Mutating an antibody against an HPt domain-containing protein

The target was an HPt domain-containing protein from Flavobacteriaceae, with this sequence: MKEQAKLDYIDTIAGDDEVFRKKFIGILQSELPLEKAQYENNIVTGAYRAASENVHKIRHKINALGLDQSYEMAVQHESALRENDPSGHIPFMEVLDYMEYYLKTIRV

The starting antibody Fv, numbered sequentially along each chain, was: VH: QVQLVQSGAEVKKPGASVKVSCKASGYTFTLQAMHWVRQAPGQGLEWMGAINPKSGSTKYAPRLQDRVTMTRDTSTSTVYMELSSLRSEDTAVYYCARNSQPDNDYWGQGTTVTVSS VL: DVVMTQSPLSLPVTLGQPASISCKSSQSVDVLDGYILLNWFQQRPGQSPRRLIYWASKRDSGVPDRFSGSGSGTDFTLKISRVEAEDVGVYYCMQYWAGRLTFGQGTRLEIK

In silico complex, binder last:
């Protein structure tokens, strides 16, 4: 069964602050595509240490969307990239594509 | 221009209640929580609680939750804080505040409440 | 409850010299890279508090660049590169987890 993104974590952090909630979601929407592009470029050029740093930052966004299984996979992929092993690239890209799709469905 | 204007100073006896108002203008009242923070003479800032002005939902500091009530009136863009069973240690300046990031914060001018026997 | 602990509580400074204030939280307030639920406030004598720093390191609009914030996790610092007379007042760190605010005890900055 496919893991589904949710806003429970974001709602917990924002509490009753609707302006902050909208801003936080907007940050995810605007930053993820840029970070995904940076990550892809680093993979293509073989810059696996830099790619691991991209994964490290993106992990926070995975966590923010409550994707616990994807978060654990991202931790493993980050570690593997530090050892010059890009084998987790394809499943990681699938997570990023899904996150972008999900974030586009959110009205703000 | 965002403005938070509070009601005037109060002098109360122990055991009484006080209700302080905070009228907001210059922004959409229902989109941002309003906080209440007090400061006893010579002391630091103490958070009392917050209200979501859209829903009316509240959160209170555990130390005060049995004595504090916050309400709002969306038609006048006004928040109220009522503190009951007053004691001398409730003597303080009471502030309403809007704290949103990255937008600037705004604080009311403060309302002095003096509790004396 | 998240507890915020400031040090020092009293900070006499020679005019024109740097000042540094420490704040420690009882739990991490990091949310995302660069998004840390920690603010710094200034309260001048007789005035309402004013926010200087949000997300641990970002200056609010209109705050002089001699103020800077740093830190992550549980350890945070506010620095004033050159203290001016108008900087006299009390400084508070504050955390903002789940819309519940907790302030440090305050640091009184004075010109000696």
């Amino acid at each position: 069964m496919k893991e589904q993104a949710k806003l429970d974590y974001i709602d917990t952090i924002a509490g009753d602050d609707e302006v902050f909630r909208k801003k936080f979601i907007g940050i995810l929407q605007s930053e993820l595509p840029l970070e995904k592009a940076q990550y892809e470029n680093n993979i293509v050029t073989g810059a696996y240490r830099a790619a691991s740093e991209n994964v490290h930052k993106i992990r926070h966004k995975i966590n923010a969307l409550g994707l616990d299984q994807s978060y654990e996979m991202a931790v493993q992929h980050e570690s593997a990239l530090r050892e010059n092993d890009p084998s987790g690239h394809i499943p990681f890209m699938e997570v990023l594509d899904y996150m972008e799709y999900y974030l586009k469905t959110i009205r703000v | 221009q965002v403005q938070l204007v509070q009601s005037g100073a109060e002098v109360k006896k122990p055991g009484a209640s006080v209700k302080v108002s905070c009228k907001a203008s210059g922004y959409t009242f229902t989109l941002q929580a309003m906080h209440w923070v007090r400061q006893a003479p010579g002391q630091g800032l103490e958070w009392m609680g917050a209200i979501n002005p859209k829903s009316g939902s509240t959160k209170y500091a555990p130390r005060l939750q049995d004595r504090v009530t916050m309400t709002r009136d969306t038609s006048t863009s006004t928040v109220y804080m009522e503190l009951s069973s007053l004691r001398s240690e409730d003597t303080a300046v009471y502030y309403c505040a809007r704290n949103s990031q990255p937008d600037n914060d705004y604080w009311g001018q403060g309302t002095t409440v003096t509790v004396s026997s | 409850d998240v507890v915020m602990t400031q040090s020092p509580l009293s900070l006499p400074v020679t005019l024109g010299q740097p000042a540094s204030i420490s704040c420690k939280s009882s739990q991490s307030v990091d949310v995302l890279d660069g998004y840390i639920l920690l603010n710094w406030f200034q309260q001048r004598p007789g005035q309402s508090p004013r926010r200087l720093i949000y997300w641990a390191s970002k200056r609010d609009s209109g705050v002089p660049d001699r103020f800077s914030g740093s830190g992550s996790g549980t350890d945070f610092t506010l620095k004033i590169s050159r203290v001016e007379a108008e900087d006299v007042g009390v400084y508070y760190c504050m955390q903002y987890w789940a819309g519940r605010l907790t302030f440090g005890q305050g640091t009184r900055l004075e010109i000696k």

All structures and binding effects described here were computed, not measured.

Let's talk about the first mutation, heavy proline 102 to phenylalanine, in CDR-H3. The starting design could not be placed reliably on the target, so the proline's contacts were unknown. The mutation was predicted to help binding greatly, and this mutant became the best design so far. Phenylalanine lay against target Phe20, Lys23 and Ile27, along one face of a helix. Its ring probably provided a hydrophobic anchor, though removing proline may also have freed the loop's backbone.

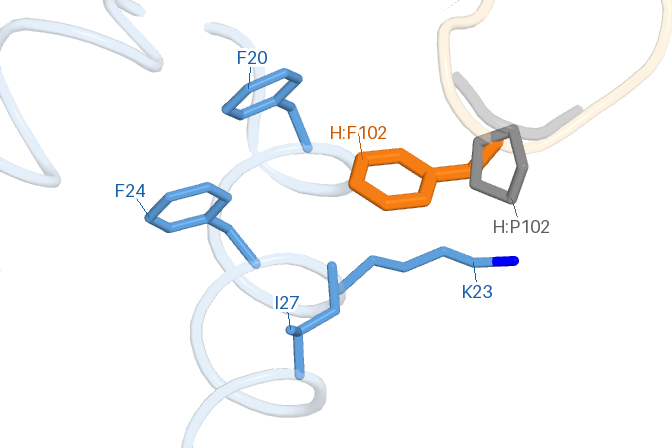
Heavy proline 102 to phenylalanine, with the old side chain in gray, the new one in orange, and target Phe20, Lys23, Phe24 and Ile27 in blue. Here and below, any dashes link polar atoms that lie close in one sampled model; the text counts only contacts that most of the models share.

Light aspartate 33, which rested against target Lys57 and His60 from CDR-L1, was changed to glutamate. With this mutation, the modelled association seemed to hold, and aspartate was retained. Glutamate kept both contacts and added a hydrogen bond to His60, whose benefit may have been offset by the cost of ordering a longer side chain.

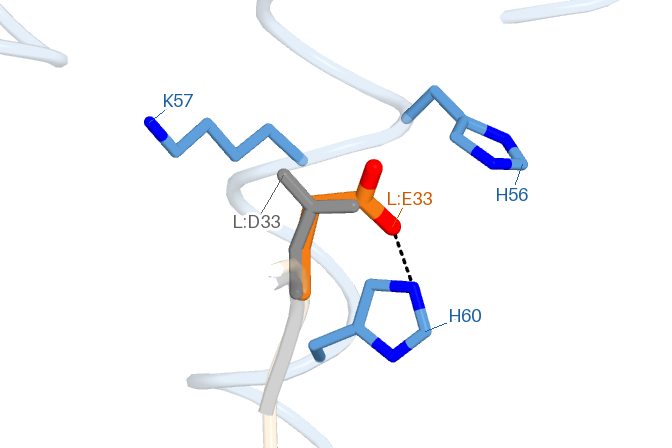
Light aspartate 33 to glutamate, beside target His56, Lys57 and His60.

Heavy phenylalanine 102 to valine replaced the ring lying on target Phe20, Lys23 and Ile27. It seemed to diminish predicted affinity, so phenylalanine stayed. Valine touched target Val19, Phe20 and Lys23 but missed Ile27, and several contacts shifted elsewhere. A short, branched side chain probably could not cover the same stretch of helix.

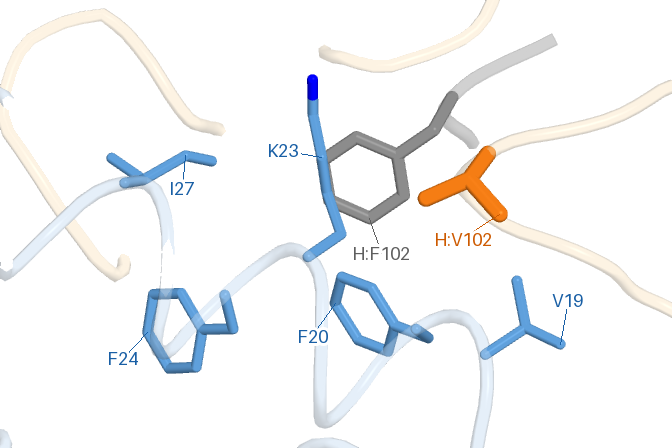
Heavy phenylalanine 102 to valine, with target Val19, Phe20, Lys23, Phe24 and Ile27.

Next came light tyrosine 35 to tryptophan, in CDR-L1. The tyrosine leaned on target Ile27 and Glu31 and formed a hydrogen bond with the latter. Per the predictions, the mutation appeared to compromise binding, and it was dropped. Tryptophan touched target Phe24 and Ile27 and no longer met Glu31. The lost bond need not have been the cause, since the bulkier double ring may simply have fitted less well.

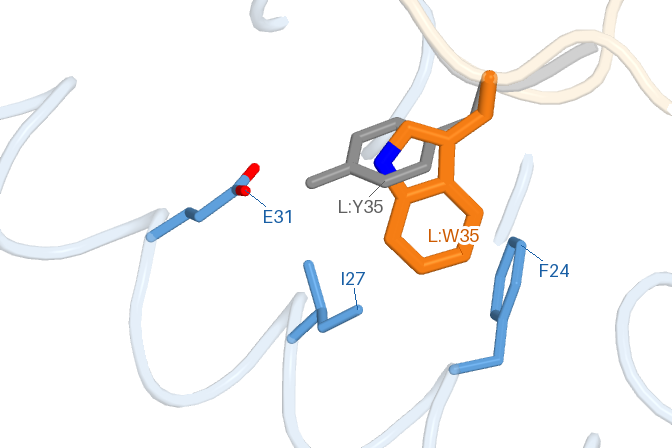
Light tyrosine 35 to tryptophan, near target Phe24, Ile27 and Glu31.

Consider light aspartate 30 to valine, at a CDR-L1 position that only grazed target Tyr9. It was predicted to help binding, and it joined heavy Phe102 in the best design so far. Valine merely brushed target Tyr9 and His60, while light Tyr96 lost its contact with target Phe20, so the contacts did not explain the gain. Removing a charge beside the loop's hydrophobic residues may have contributed.

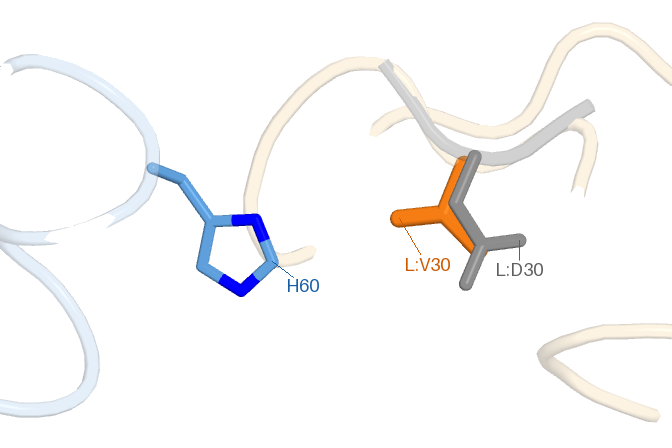
Light aspartate 30 to valine, with target His60.

Light leucine 32 to glutamate changed a CDR-L1 residue nestled among target Phe24, Leu28, His60 and Lys61. With this mutation, the computed association seemed to deteriorate sharply, and leucine was kept. The mutant had no reliable placement on the target, leaving no new contacts to inspect. Burying a carboxylate beside phenylalanine and leucine was probably too costly, even with a lysine nearby.

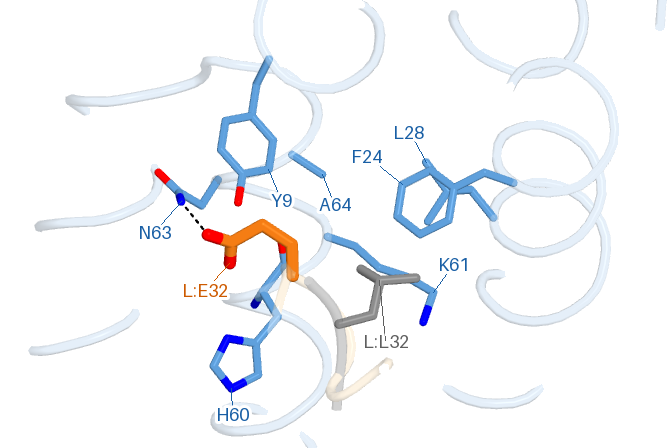
Light leucine 32 to glutamate, with target residues including Phe24, Leu28, His60 and Lys61.

In CDR-H1, heavy glutamine 32, which touched target Val19, was changed to tryptophan. This seemed to leave predicted affinity intact, and it was not carried forward. Tryptophan also touched only Val19, suggesting that its extra surface found little more to cover.

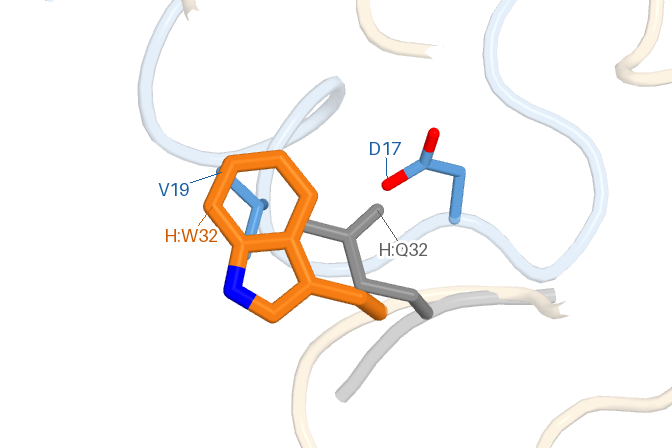
Heavy glutamine 32 to tryptophan, near target Asp17 and Val19.

Heavy phenylalanine 102 to tryptophan enlarged the ring that met target Phe20, Lys23 and Ile27. In the calculations, the mutation appeared to be neutral, and phenylalanine remained. Tryptophan contacted the same three residues. Either aromatic side chain apparently spanned the patch, with no further reward for a second ring.

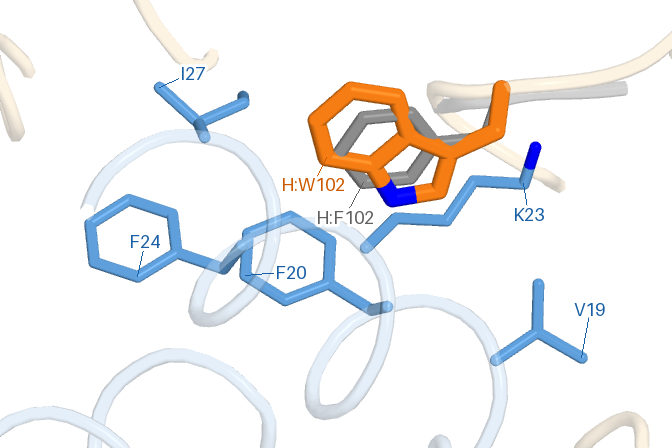
Heavy phenylalanine 102 to tryptophan, beside target Val19, Phe20, Lys23, Phe24 and Ile27.

Let's turn to heavy serine 57 to threonine, in CDR-H2, where serine made glancing contact with target Asp16. Predicted binding was essentially unchanged, so serine stayed. Threonine skimmed Asp16 just as lightly. It preserved the hydroxyl group, and its added methyl presumably had little to touch.

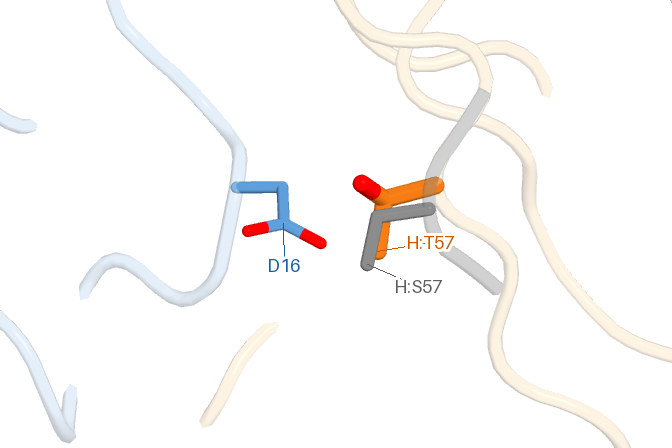
Heavy serine 57 to threonine, with target Asp16.

Light leucine 37, a CDR-L1 residue pressed against target Phe20, was changed to arginine. With this mutation, the modelled association seemed to weaken greatly, and the mutant was set aside. Arginine found no stable partner on the target. Among other shifts, light Tyr35 lost its packing against target Glu31, and light Tyr96 lost its hydrogen bond to target Asp17. A long, charged side chain probably disturbed a close hydrophobic fit around Phe20.

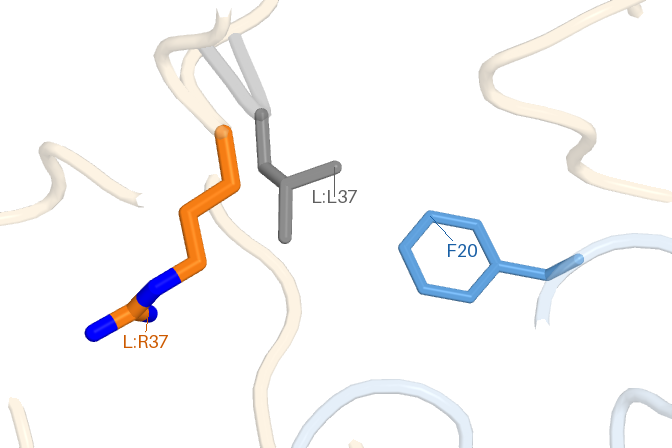
Light leucine 37 to arginine, near target Phe20.

Heavy phenylalanine 102 to isoleucine exchanged the ring on target Phe20, Lys23 and Ile27 for a branched aliphatic group. It seemed to lower computed affinity and was not kept. Like valine, isoleucine met target Val19, Phe20 and Lys23 but not Ile27, and new contacts from heavy Leu31 to target Glu18 and Val19 did not make up the difference. The position apparently needed the reach of an aromatic ring as well as hydrophobicity.

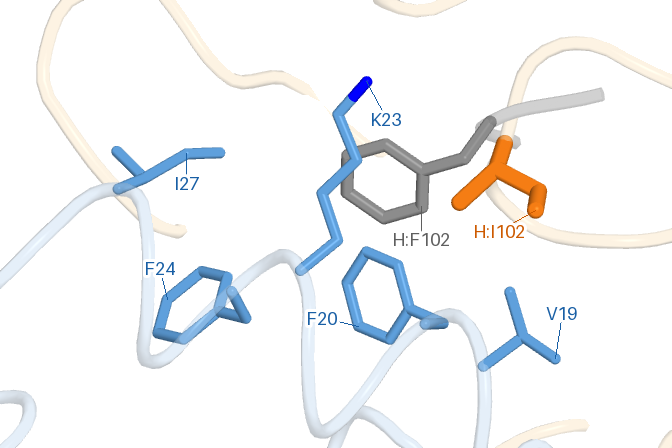
Heavy phenylalanine 102 to isoleucine, with target Val19, Phe20, Lys23, Phe24 and Ile27.

Light leucine 37 to aspartate put a short acid where leucine had touched target Phe20. Per the predictions, it appeared to compromise binding severely, so leucine stayed. Aspartate made no lasting target contact, light Val31 came away from target Ile13, and light Tyr35 lost its packing against target Glu31. Since both charges fared badly, the likely problem was placing any charge where a nonpolar group had covered Phe20.

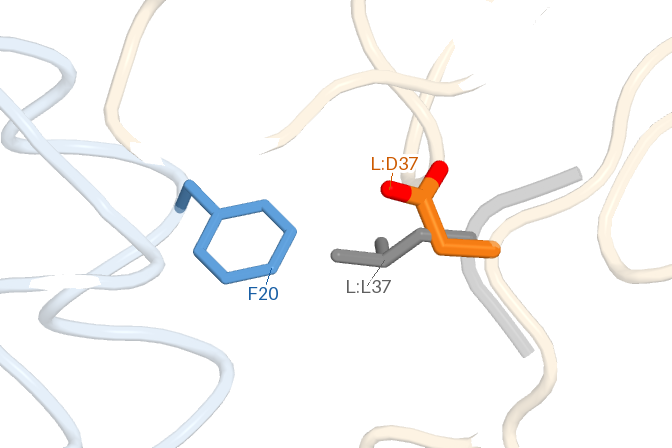
Light leucine 37 to aspartate, beside target Phe20.

Now take heavy alanine 33 to lysine, in CDR-H1, where alanine had no consistent contact with the target. It was predicted to help binding, and it entered the best design so far alongside heavy Phe102 and light Val30. Lysine lay against target Asp17 and formed a hydrogen bond with the backbone of target Gly15. The longer side chain probably filled a gap beside this loop. Its charge suited the acidic surroundings, but this mutant could not show whether that mattered.

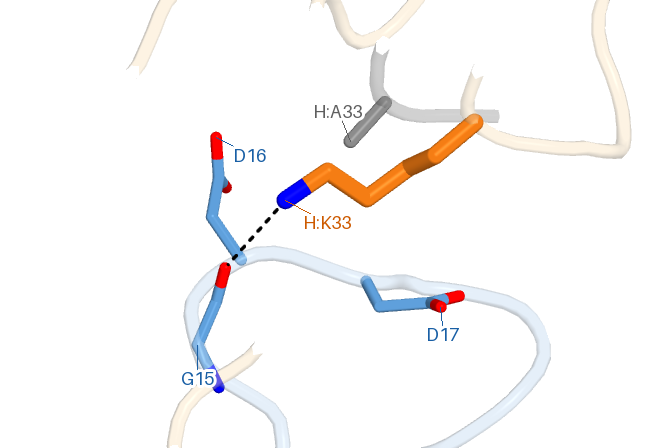
Heavy alanine 33 to lysine, near target Gly15, Asp16 and Asp17.

Light tryptophan 97 to valine altered a CDR-L3 residue that covered target Tyr9 and Ile13. With this mutation, the predicted association seemed to deteriorate, and tryptophan was retained. Valine only just reached Ile13, and heavy Asn52 lost its hydrogen bond to the backbone of target Asp16. The broad indole ring probably bridged two helical turns in a way that valine could not.

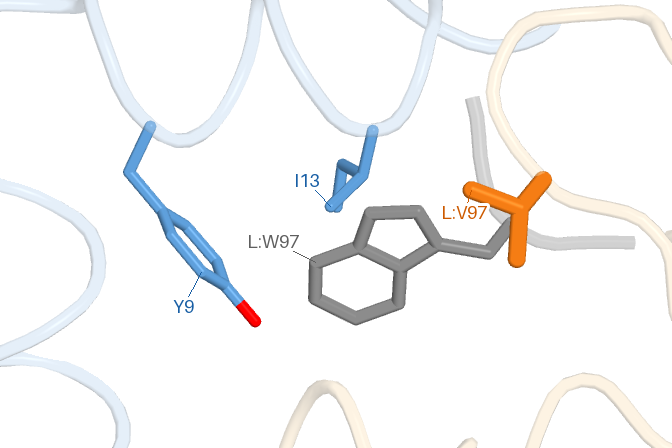
Light tryptophan 97 to valine, with target Tyr9 and Ile13.

Light leucine 37 to aspartate was then tried with heavy Lys33 present, again replacing the leucine against target Phe20. It seemed to diminish predicted affinity greatly and was discarded. Aspartate once more lacked a stable target contact, but this time no losses appeared elsewhere. That pointed to a local cause, probably the exchange of hydrophobic packing for a poorly accommodated charge.

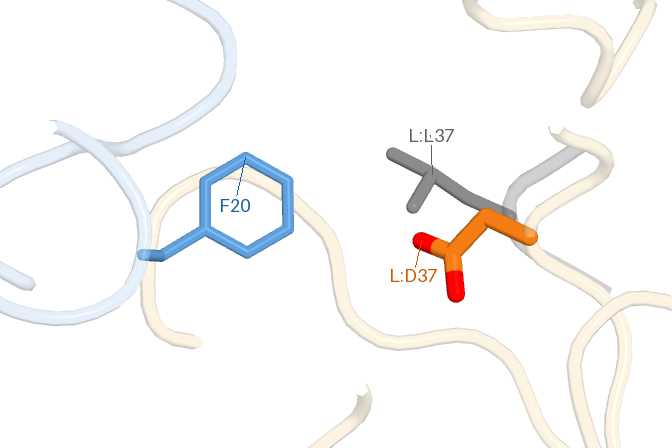
Light leucine 37 to aspartate, shown with target Phe20.

Light leucine 32 to methionine offered a different nonpolar side chain to target Phe24, Leu28, His60 and Lys61, all of which leucine touched. According to the calculations, it appeared to weaken binding, so leucine remained. Methionine kept all four contacts. Heavy Phe102 and light Tyr35 even gained contact with target Phe24, and the backbone of light Val31 formed a hydrogen bond with target Tyr9. These contacts did not account for the decline, though leucine's branched shape and lower flexibility may have suited the site better.

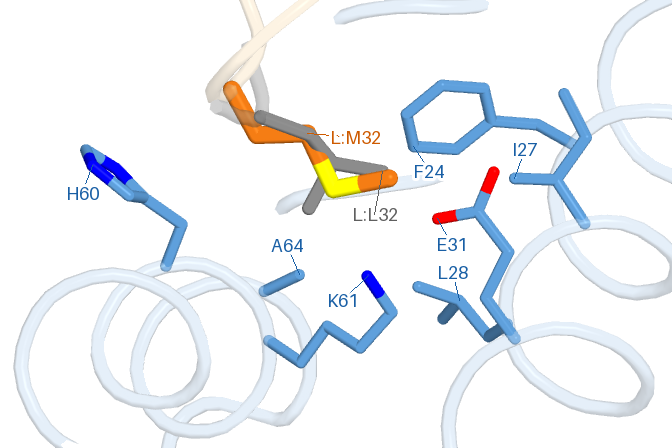
Light leucine 32 to methionine, among target residues including Phe24, Leu28, His60 and Lys61.

Let's look at heavy lysine 33 to isoleucine. The lysine rested on target Asp17 and hydrogen-bonded to the backbone of target Gly15. The mutation made little difference to predicted binding, and lysine stayed. Isoleucine preserved the Asp17 contact with neither a charge nor the hydrogen bond, suggesting that the earlier gain over alanine came mainly from filling space.

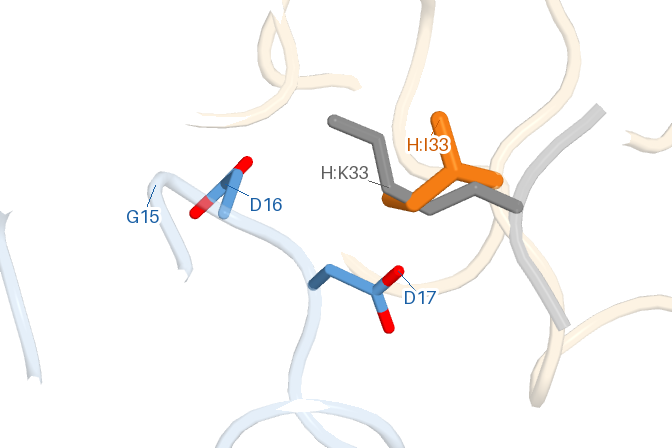
Heavy lysine 33 to isoleucine, beside target Gly15, Asp16 and Asp17.

Light tyrosine 35 to leucine replaced the side chain that lay against target Ile27 and Glu31 and hydrogen-bonded to Glu31. With this mutation, the computed association seemed to hold, and tyrosine was kept. Leucine settled against target Phe24 instead, while heavy Lys33 gained contact with target Asp16 and light Asp33 lost contact with target His60. The bond to Glu31 was apparently dispensable, which made size or shape the likelier reason for tryptophan's poorer showing here.

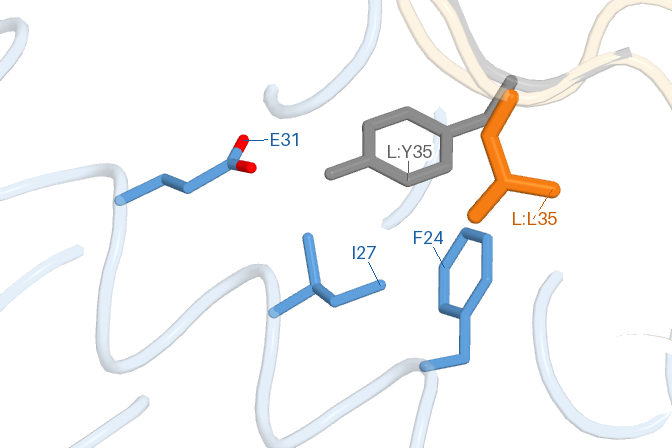
Light tyrosine 35 to leucine, with target Phe24, Ile27 and Glu31.

The best design overall combined heavy proline 102 to phenylalanine, light aspartate 30 to valine and heavy alanine 33 to lysine. It was predicted to bind far better than the start, with a confidently modelled interface.

Its sequence was: VH: QVQLVQSGAEVKKPGASVKVSCKASGYTFTLQKMHWVRQAPGQGLEWMGAINPKSGSTKYAPRLQDRVTMTRDTSTSTVYMELSSLRSEDTAVYYCARNSQFDNDYWGQGTTVTVSS VL: DVVMTQSPLSLPVTLGQPASISCKSSQSVVVLDGYILLNWFQQRPGQSPRRLIYWASKRDSGVPDRFSGSGSGTDFTLKISRVEAEDVGVYYCMQYWAGRLTFGQGTRLEIK

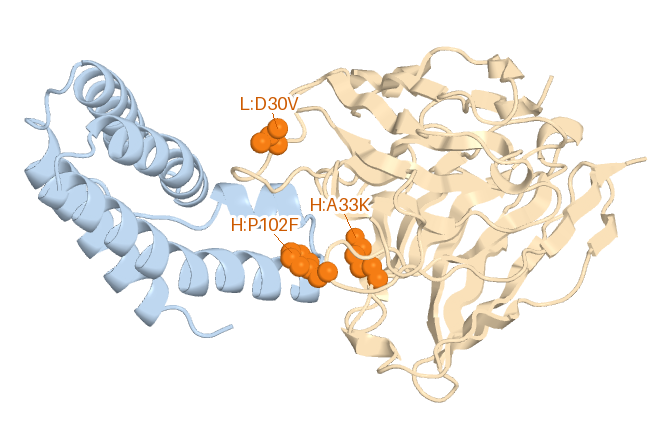
The whole final complex, with the target in pale blue, the binder in pale orange and the side chains that differ from the start as orange spheres.

Above all, the predictions favored nonpolar cover for the target helix carrying Phe20, Phe24, Ile27 and Leu28. That meant an aromatic ring at heavy 102, either phenylalanine or tryptophan, to span target Phe20 to Ile27. It also meant leucine at light 37 against target Phe20, and leucine at light 32 between that helix and target His60 and Lys61. On the neighboring patch of target Tyr9 and Ile13, the large ring of light Trp97 was preferred. Heavy Gln101, light Trp55 and light Val31 added packing in the final model, but were never varied.

Beside the target's Gly15 to Asp17 loop, the predictions favored a side chain at heavy 33 large enough to reach Asp17, with lysine and isoleucine serving about equally. Heavy Asn52, Lys54 and Ser57 and light Tyr96 supplied polar contacts to target Asp16, Asp17 and Glu18, although the worth of each bond was not isolated. Valine was preferred to aspartate at light 30, and light 35 accepted tyrosine or leucine. The larger residues tried at heavy 32, heavy 57 and light 33 brought no predicted benefit.

The predictions argued most strongly against charge at the hydrophobic contacts, as with glutamate at light 32 and arginine or aspartate at light 37, and against proline at heavy 102. They also disfavored valine or isoleucine at heavy 102, valine at light 97, methionine at light 32 and tryptophan at light 35. At these positions, the favored side chains matched the target's surface in size and shape as well as in hydrophobicity.